The surface covered by the binder was largely oily, formed by the edge of a β-strand, the faces of two helices that flank it, and a few loop residues, with an exposed tryptophan near either end. It belongs to the transcriptional regulatory protein TcrA from Gordonia sp. MP11Mi, of which the sequence below may be a single domain. The binder was a 65-residue minibinder of three helices and one short strand. All structures and effects described here were computed, the effects from scores of the modelled interface, and nothing was tested at the bench.

Target sequence: MKVLVIDDDPAIAETVRRTMVSQGWTAAVAADGITGLDAASGDDFDVIVLDIMMPGRSGYEVVRDLRRSGVWTPVLMLASAQSASSLGSSSRG

Starting binder sequence: SMKEEFEKARKKYAGTFRKAGIKKMKAEPEELLDELSDEERERYYKIVLKVYLVLAPKYKKILNN

This is the structural model for those sequences.
């Protein structure tokens, strides 16, 4: 499979890329939503691994733009733990 | 369906991610997939499930730092 990784965190992007390569797949990395959108539209990828929490353009904005452009490459989204306010949670469990 | 299989896999790993406070993985919002045929949606989830099953065990290990 040919994988596009869109994530501005170079450590996460590299780790995802290496994991894909370890499966015998190929992977390219885009470091932001604008570059990622361009790569996804200009090349033939089988799947996109897309981070939601990116500065500037969120992963939700990227996938929405992709679909509006007529690009239907499957997308697996990475959701960060919503850590900013998670200490206030009172749920058991 | 492949959607059901993907959701089963997410359920298997979701408790672990919540407890560790690390990233989780999911499909895009269902509204964006409404234009896909049943066949296209099946193919979509088959592919995302394949990637998920590779990443979820490794992702847990990588982010458990």
């Amino acid at each position: 499979m040919k994988v596009l990784v869109i994530d501005d965190d170079p450590a996460i992007a590299e780790t995802v890329r290496r994991t894909m390569v370890s499966q015998g797949w190929t992977a390219a990395v885009a470091a932001d939503g604008i570059t990622g959108l361009d790569a996804a539209s200009g090349d033939d990828f089988d799947v996109i691994v897309l981070d939601i929490m990116m500065p500037g353009r969120s992963g939700y904005e990227v996938v929405r733009d992709l679909r509006r452009s007529g690009v239907w490459t499957p997308v697996l989204m990475l959701a960060s733990a919503q850590s900013a306010s998670s200490l206030g949670s009172s749920s058991r469990g | 369906s492949m959607k059901e299989e993907f959701e089963k896999a997410r359920k298997k790993y979701a408790g672990t991610f919540r407890k560790a406070g690390i990233k989780k993985m999911k499909a895009e919002p269902e509204e964006l997939l409404d234009e896909l045929s049943d066949e296209e949606r099946e193919r979509y989830y088959k592919i995302v499930l394949k990637v998920y099953l590779v990443l979820a065990p490794k992702y847990k290990k990588i982010l458990n730092n």

In the starting model, the binder's strand (K23 to K26) ran along the target strand containing L76, M77, L78 and A79, held by hydrogen bonds between the two backbones. The binder's M25 sat on target L76 and L78. In the loop that followed, E28 lay against V63 and formed a salt bridge with R67 on a target helix. The binder's second helix and the loop after it faced W72. Its long third helix placed I47, V51, V54 and L55 over a greasy patch that included V47, V49, M20 and W25. Each variant below was built on the best design up to that point, called the baseline.

## G21A, M25K and E28R

Three substitutions were made together. G21, in the loop before the binder's strand, came only briefly near target A81. M25 covered L76 and L78, and E28 held V63 and R67. The variant was less likely to bind than the baseline, by the model, so the starting design was kept. The binder shifted on the surface, and neither K25 nor R28 kept a lasting contact. A21 had only a fleeting one, with Y60. The backbone pairing of K24 with A79 was lost, although L33 gained W72 and Y44 a hydrogen bond to R67. A likely factor is charge, since R28 brought a positive group towards the positive R67, but the three effects cannot be separated.

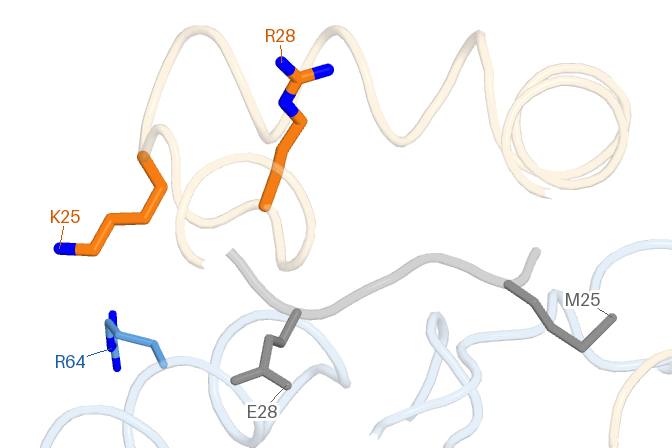
Close-up of M25K and E28R near target R64, with the old binder laid onto the new pose, old side chains in gray, new ones in orange and the target in blue. The close-ups each come from a single predicted structure, whose polar contacts are dashed; the text counts only contacts that most of the models share.

## K23P, Y59Q and I62S

K23, at the start of the binder's strand, lay against A79. On the third helix, Y59 came only briefly near L78, and I62 rested on T15. With all three replaced, the variant was about as likely to bind as the baseline, by the model, and was not carried forward. P23 found new neighbours in I12 and L78, while Q59 and S62 made no lasting contact. K24, L55 and K58 also each lost a contact. The new proline contacts may have offset these losses, which would suggest that this end of the third helix contributed little.

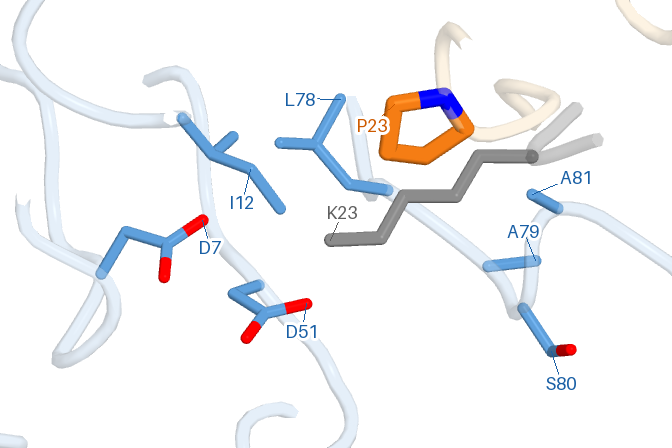
Close-up of K23P with target residues D7, I12, D51, L78, A79, S80 and A81.

## K26Y

K26, the last residue of the binder's strand, paired with M77 through its backbone, while its side chain lay along Y60 and formed a hydrogen bond with it. Tyrosine here was predicted to bind no better and no worse, and the baseline stood. Y26 kept the backbone pairing and both interactions with Y60, and added I52 and M77. The larger aromatic ring covered more of the target, yet the prediction did not move; the contacts do not explain why.

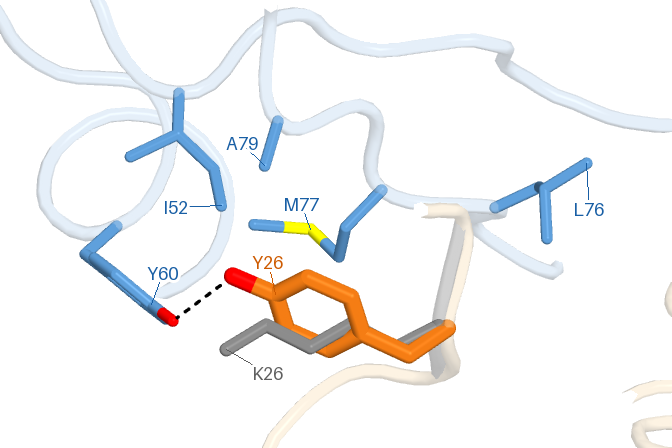
Close-up of K26Y with target residues I52, Y60, L76, M77 and A79.

## K24W, K26V and E28Q

K24 paired with A79 through its backbone and also touched it with its side chain. K26 held Y60 and M77 as before, and E28 held V63 and R67. The model rated the triple variant less likely to bind, and the baseline was retained. Both strand residues kept their backbone pairing, but W24's side chain settled on nothing and V26 lost Y60 altogether. Q28 formed a hydrogen bond with R67 and touched M77 instead of V63, and Y44 also reached R67. Valine cannot form the side-chain hydrogen bond that lysine made, which may have contributed, though the variant does not isolate it.

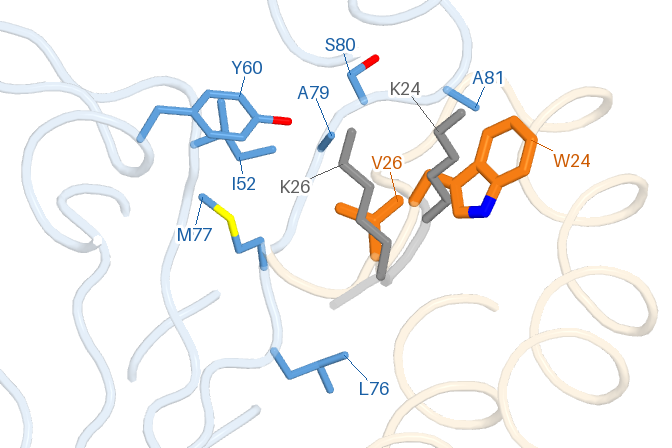
Close-up of K26V and K24W with target residues I52, Y60, L76, M77, A79, S80 and A81.

## E28Q

This variant changed E28 alone, the loop residue that rested on V63 and formed the salt bridge with R67. Glutamine is nearly the same size as glutamate but carries no charge. By the model, the variant was less likely to bind, so E28 stayed. Q28 still touched V63 and formed a hydrogen bond with R67, and Y44 gained one to the same arginine. Elsewhere, K24 lost its packing on A79 and L55 its contact with V49. The probable reason is the lost charge: a neutral amide is expected to hold a positive arginine less strongly than a carboxylate does.

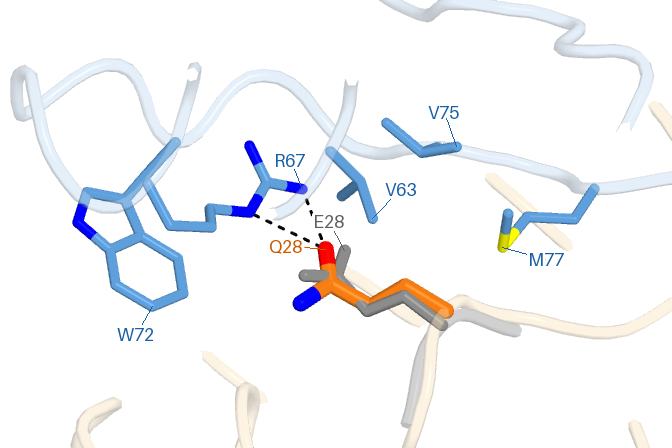
Close-up of E28Q with target residues V63, R67, W72, V75 and M77.

## M25L, E28Q, E35D and K58R

Here E28Q was combined with three conservative substitutions. M25 covered L76 and L78, E35 on the second helix lay against W72, and K58 on the third helix touched T19. The combination was less likely to bind than the baseline, by the model, and was set aside. L25 and R58 kept the contacts of the residues they replaced, whereas the shorter D35 no longer reached W72. Q28 again exchanged the salt bridge for a hydrogen bond. As E28Q alone had already lowered the prediction, it may account for much of the result, but the share of the other three is unknown.

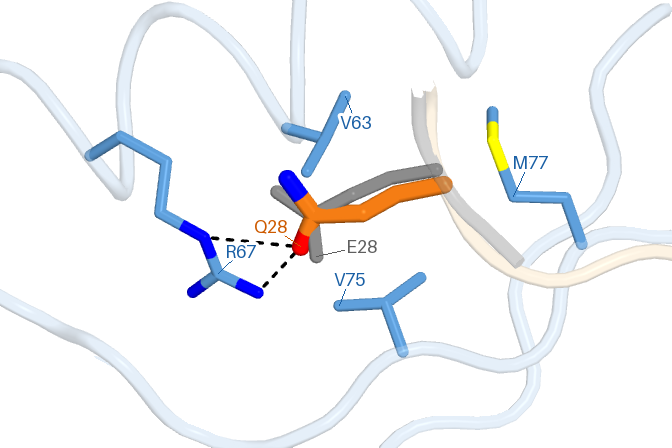
Close-up of E28Q, here combined with M25L, E35D and K58R, with target residues V63, R67, V75 and M77.

## F6L

F6, on the binder's first helix, placed its aromatic ring on L76. Leucine is also hydrophobic but smaller. The model gave the variant about the same likelihood of binding, and the baseline was unchanged. L6 no longer held L76, and on the third helix V48 lost P74 and L55 lost V49. That the prediction survived these losses suggests that the ring of F6 was a minor part of the interface.

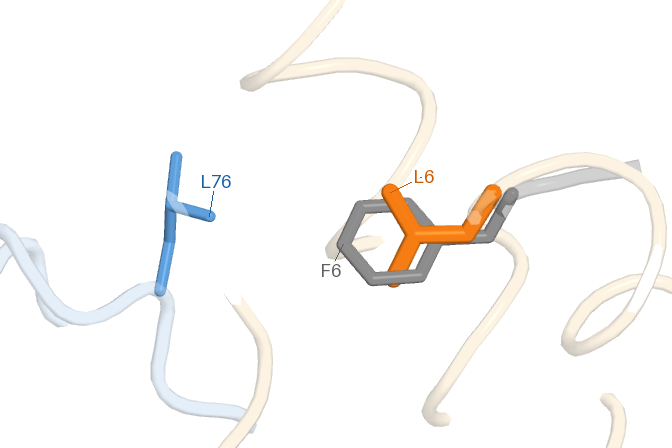
Close-up of F6L with target residue L76.

## M25I

M25 pointed from the middle of the binder's strand onto L76 and L78. Isoleucine keeps the position hydrophobic with a more compact side chain. The variant was far more likely to bind, by the model, and became the new baseline. I25 touched the same two leucines as methionine had. Nearby, K23 gained A81 while K24 lost its packing on A79, and L55 again let go of V49. The contact pattern hardly changed, so it does not explain the size of the gain.

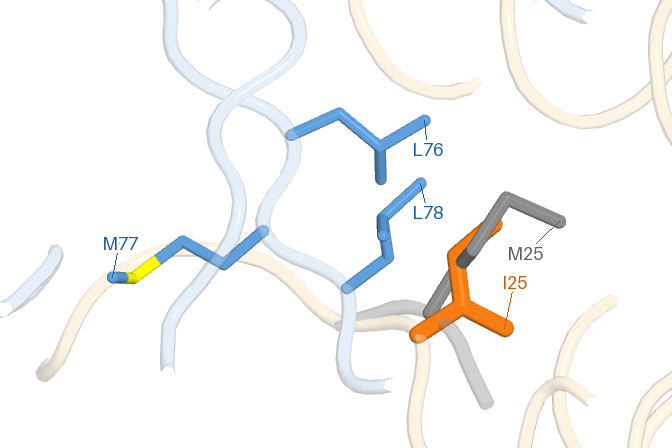
Close-up of M25I with target residues L76, M77 and L78.

## K24E, L32Y, V48I and K58E

In the new baseline, K24 held A79 only through its backbone. L32, on the second helix, sat on V63; V48, on the third, lay against P74; and K58 touched T19. With all four replaced, the variant was more likely to bind than the baseline, by the model, and took its place. E24 kept the backbone pairing and E58 kept T19. Y32 spread over V63, R64, R67 and W72, while I48 moved from P74 to L76. I22 gained L78 and E28 gained M77, whereas K26 lost its packing on Y60 and Y52 its contact with L76. The broad aromatic side chain of Y32 plausibly helped by covering more of the target, but the four substitutions were never separated.

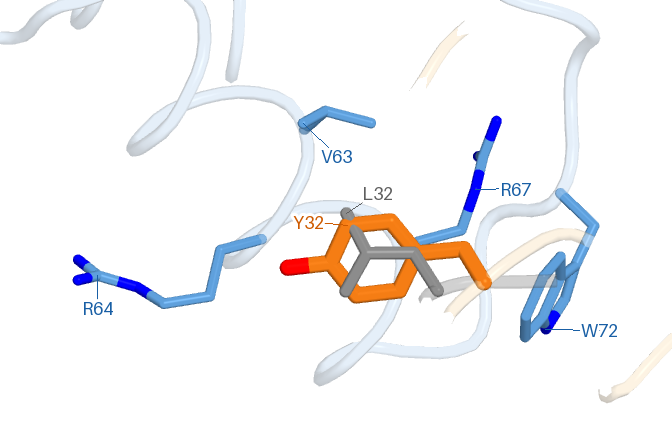
Close-up of L32Y with target residues V63, R64, R67 and W72.

## I47N

I47, on the third helix, was buried against V47 and P74. Asparagine put a polar amide there instead. The variant was less likely to bind, by the model, and I47 was kept. N47 in fact had more partners: it touched M1, V47 and P74, and its side chain formed a hydrogen bond to the backbone of D46. Around it, E28 lost M77, Y32 lost W72 and K50 lost W25, while I48 gained P74. A polar group probably suits this oily patch poorly, and the added hydrogen bond did not make up for it.

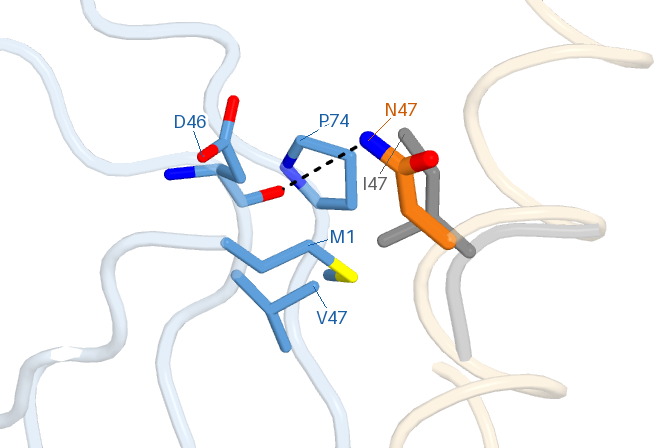
Close-up of I47N with target residues M1, D46, V47 and P74.

## V54I, P57K and E58Q

All three substitutions fell near the end of the third helix. V54 touched M20, Q23 and W25, P57 had no lasting contact, and E58 lay against T19. The variant was more likely to bind than the baseline, by the model, and became the next one. I54 kept M20 and Q23 but not W25, which V51 now touched. K57 still met nothing on the target, and Q58 stayed on T19. Y32, K50 and L55 each lost one contact. The contacts do not account for the improvement, and none of the three substitutions can be credited with it.

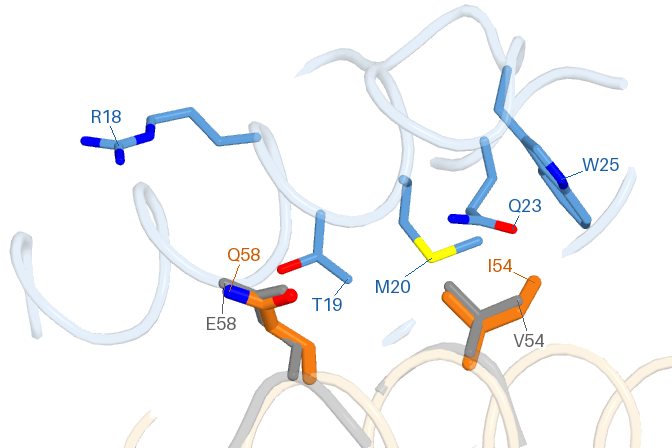
Close-up of V54I and E58Q with target residues R18, T19, M20, Q23 and W25.

## I22S, E28R, K50N and I54L

I22, in the loop before the binder's strand, covered L78. E28 held V63, M77 and R67, K50 touched W25, and I54 rested on M20 and Q23. The variant with all four replaced was far less likely to bind, by the model, and was dropped. The binder shifted, and the backbone pairings of G21 with A81 and K23 with A79 were lost. S22 touched nothing lasting. R28 turned to Y60 and paired with M77 through its backbone. N50 stayed on W25, L54 added W25 to its contacts, and K19 gained I12, D9 and a salt bridge with D51. Reversing the charge opposite R67 may again have been costly, although I22S also removed an oily contact.

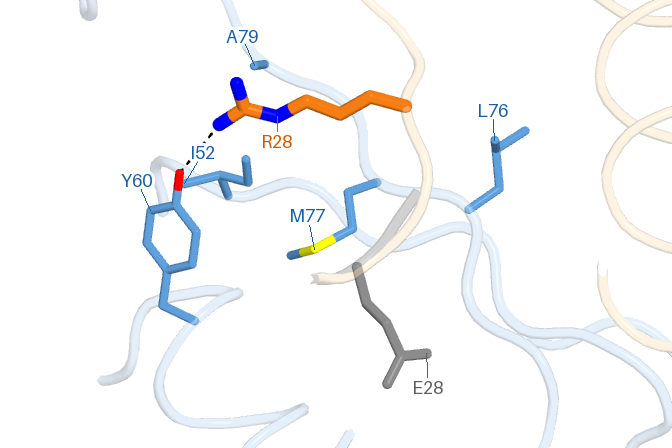
Close-up of E28R with target residues I52, Y60, L76, M77 and A79, with the old binder laid onto the new pose.

## I54T

I54, on the third helix, lay against M20 and Q23. Threonine is smaller and more polar. By the model, the variant was as likely to bind as the baseline, give or take, and I54 remained. T54 kept both contacts and added W25, and the neighbouring L55 regained M20. Since these contacts held, the position seems to tolerate a smaller, partly polar side chain.

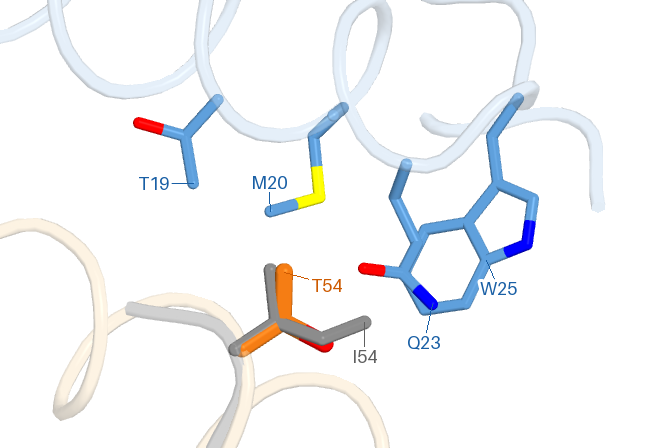
Close-up of I54T with target residues T19, M20, Q23 and W25.

## I25M, E28P and I48V

Two of these substitutions restored residues of the starting design: M25 on the strand and V48 on the third helix. I25 covered L76 and L78, I48 covered L76, and E28 held V63, M77 and R67. Together with E28P, they made a variant far less likely to bind, by the model, and the baseline stayed. M25 and V48 touched the same residues as the isoleucines had. P28 lay on V63, V75 and M77 but had no charge to offer R67. Y32 exchanged W72 for V63, while Y52 and L55 gained L76 and M20. The missing salt bridge is a likely contributor, and the return of M25 may be another.

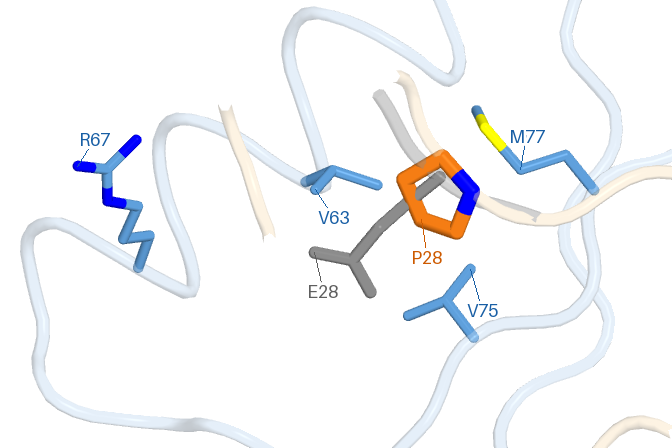
Close-up of E28P with target residues V63, R67, V75 and M77.

## F6I, K23L, Y52Q and Y59E

F6 rested on L76. K23 paired with A79 through its backbone and also touched it with its side chain. Y52 came only briefly near L76, and Y59 now lay on T15. The fourfold variant was far less likely to bind than the baseline, by the model, and was not kept. I6 and E59 held nothing, while L23 kept its backbone pairing and reached S80 and A81. Q52 settled on L76. K26 lost its hydrogen bond to Y60 but gained I52, Y32 lost W72, and I48 gained P74 and V75. F6L and the group containing Y59Q had earlier left the prediction level, so the contacts do not show which change did the damage.

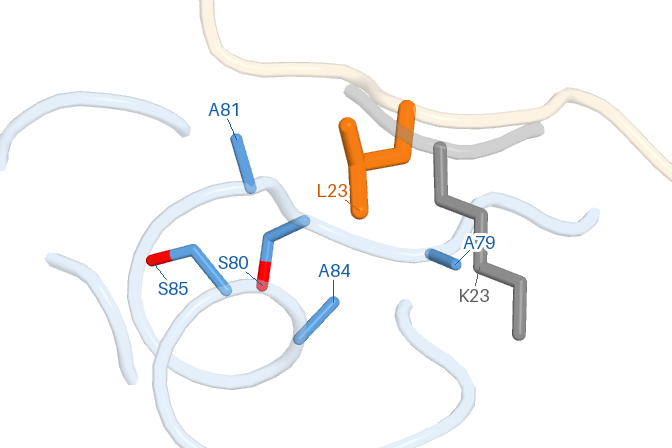
Close-up of K23L with target residues A79, S80, A81, A84 and S85.

## E24W

E24 paired with A79 through its backbone, and its side chain made no lasting contact. Tryptophan offered a large aromatic surface instead. The variant was neither more nor less likely to bind, by the model, and E24 was kept. W24 preserved the backbone pairing and covered I52, M77 and A79, while K26 lost its hydrogen bond to Y60. That loss may have offset the added aromatic contact.

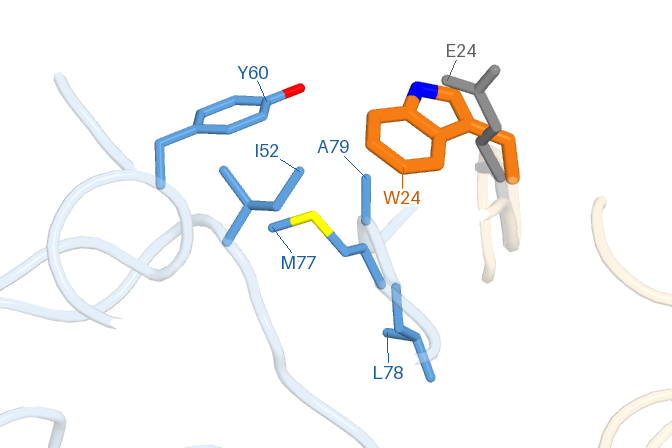
Close-up of E24W with target residues I52, Y60, M77, L78 and A79.

## E28F, L36A, I54V and Q58A

E28 held V63, M77 and R67. L36, in the loop after the second helix, lay against W72, I54 touched M20 and Q23, and Q58 touched T19. With these four replaced, the variant was less likely to bind, by the model, and the baseline stood. F28 spread over Y60, V63, R64, V75 and M77 and paired with V75 through its backbone. A36 no longer reached W72, V54 exchanged M20 for W25, and A58 stayed on T19. E30 formed a salt bridge with R67 and I48 gained P74 and V75, but K23, P29 and Y32 each lost a contact. Phenylalanine's wide reach apparently did not compensate for the losses, among them E28's charge and L36's hold on W72.

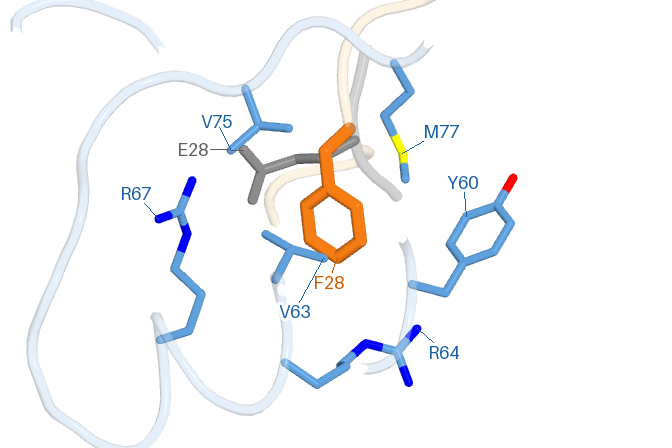
Close-up of E28F with target residues Y60, V63, R64, R67, V75 and M77.

## The final design

The best design overall was the variant that introduced V54I, P57K and E58Q. Relative to the start it carried K24E, M25I, L32Y, V48I, V54I, P57K and K58Q, and it was far more likely to bind, by the model.

Final binder sequence: SMKEEFEKARKKYAGTFRKAGIKEIKAEPEEYLDELSDEERERYYKIILKVYLILAKQYKKILNN

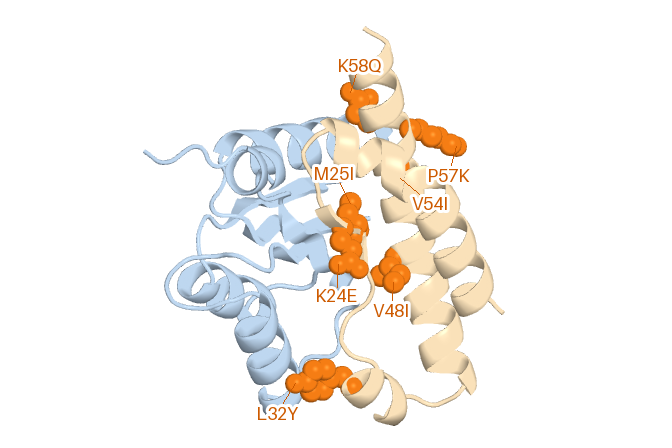
The whole final complex, with the target in pale blue, the binder in pale orange and the side chains that differ from the start as orange spheres.

## What this surface asks of a binder

The predictions favored a binder strand that pairs with the target strand around M77 and A79 and points a compact hydrophobic residue at L76 and L78. Isoleucine at position 25 gave the clearest gain, and it came from a single substitution. Leucine and lysine there appeared only in groups that fared worse. At positions 24 and 26 the backbone pairing persisted whatever the side chain, and a large aromatic residue at either, tried alone, changed little.

Position 28 called for a negative charge facing R67. Glutamine alone lowered the prediction, and every group that replaced this glutamate, whether with glutamine, arginine, proline or phenylalanine, also fared worse. More contacts were no substitute.

Beneath the third helix, the target favored hydrophobic side chains. I47 should stay oily, since asparagine lowered the prediction despite a new hydrogen bond. Position 54 was more forgiving and accepted threonine. Near W72, tyrosine at position 32 came with a gain, and shortening E35 or L36 cost contact with the tryptophan, but all of these were tested only in groups. F6 tolerated leucine, and position 58 kept T19 with every residue tried.

The predictions therefore favor keeping E28, I25 and I47, and avoiding positive charge opposite R67 and polar groups against V47 and P74. They also advise against judging a substitution by its number of contacts alone.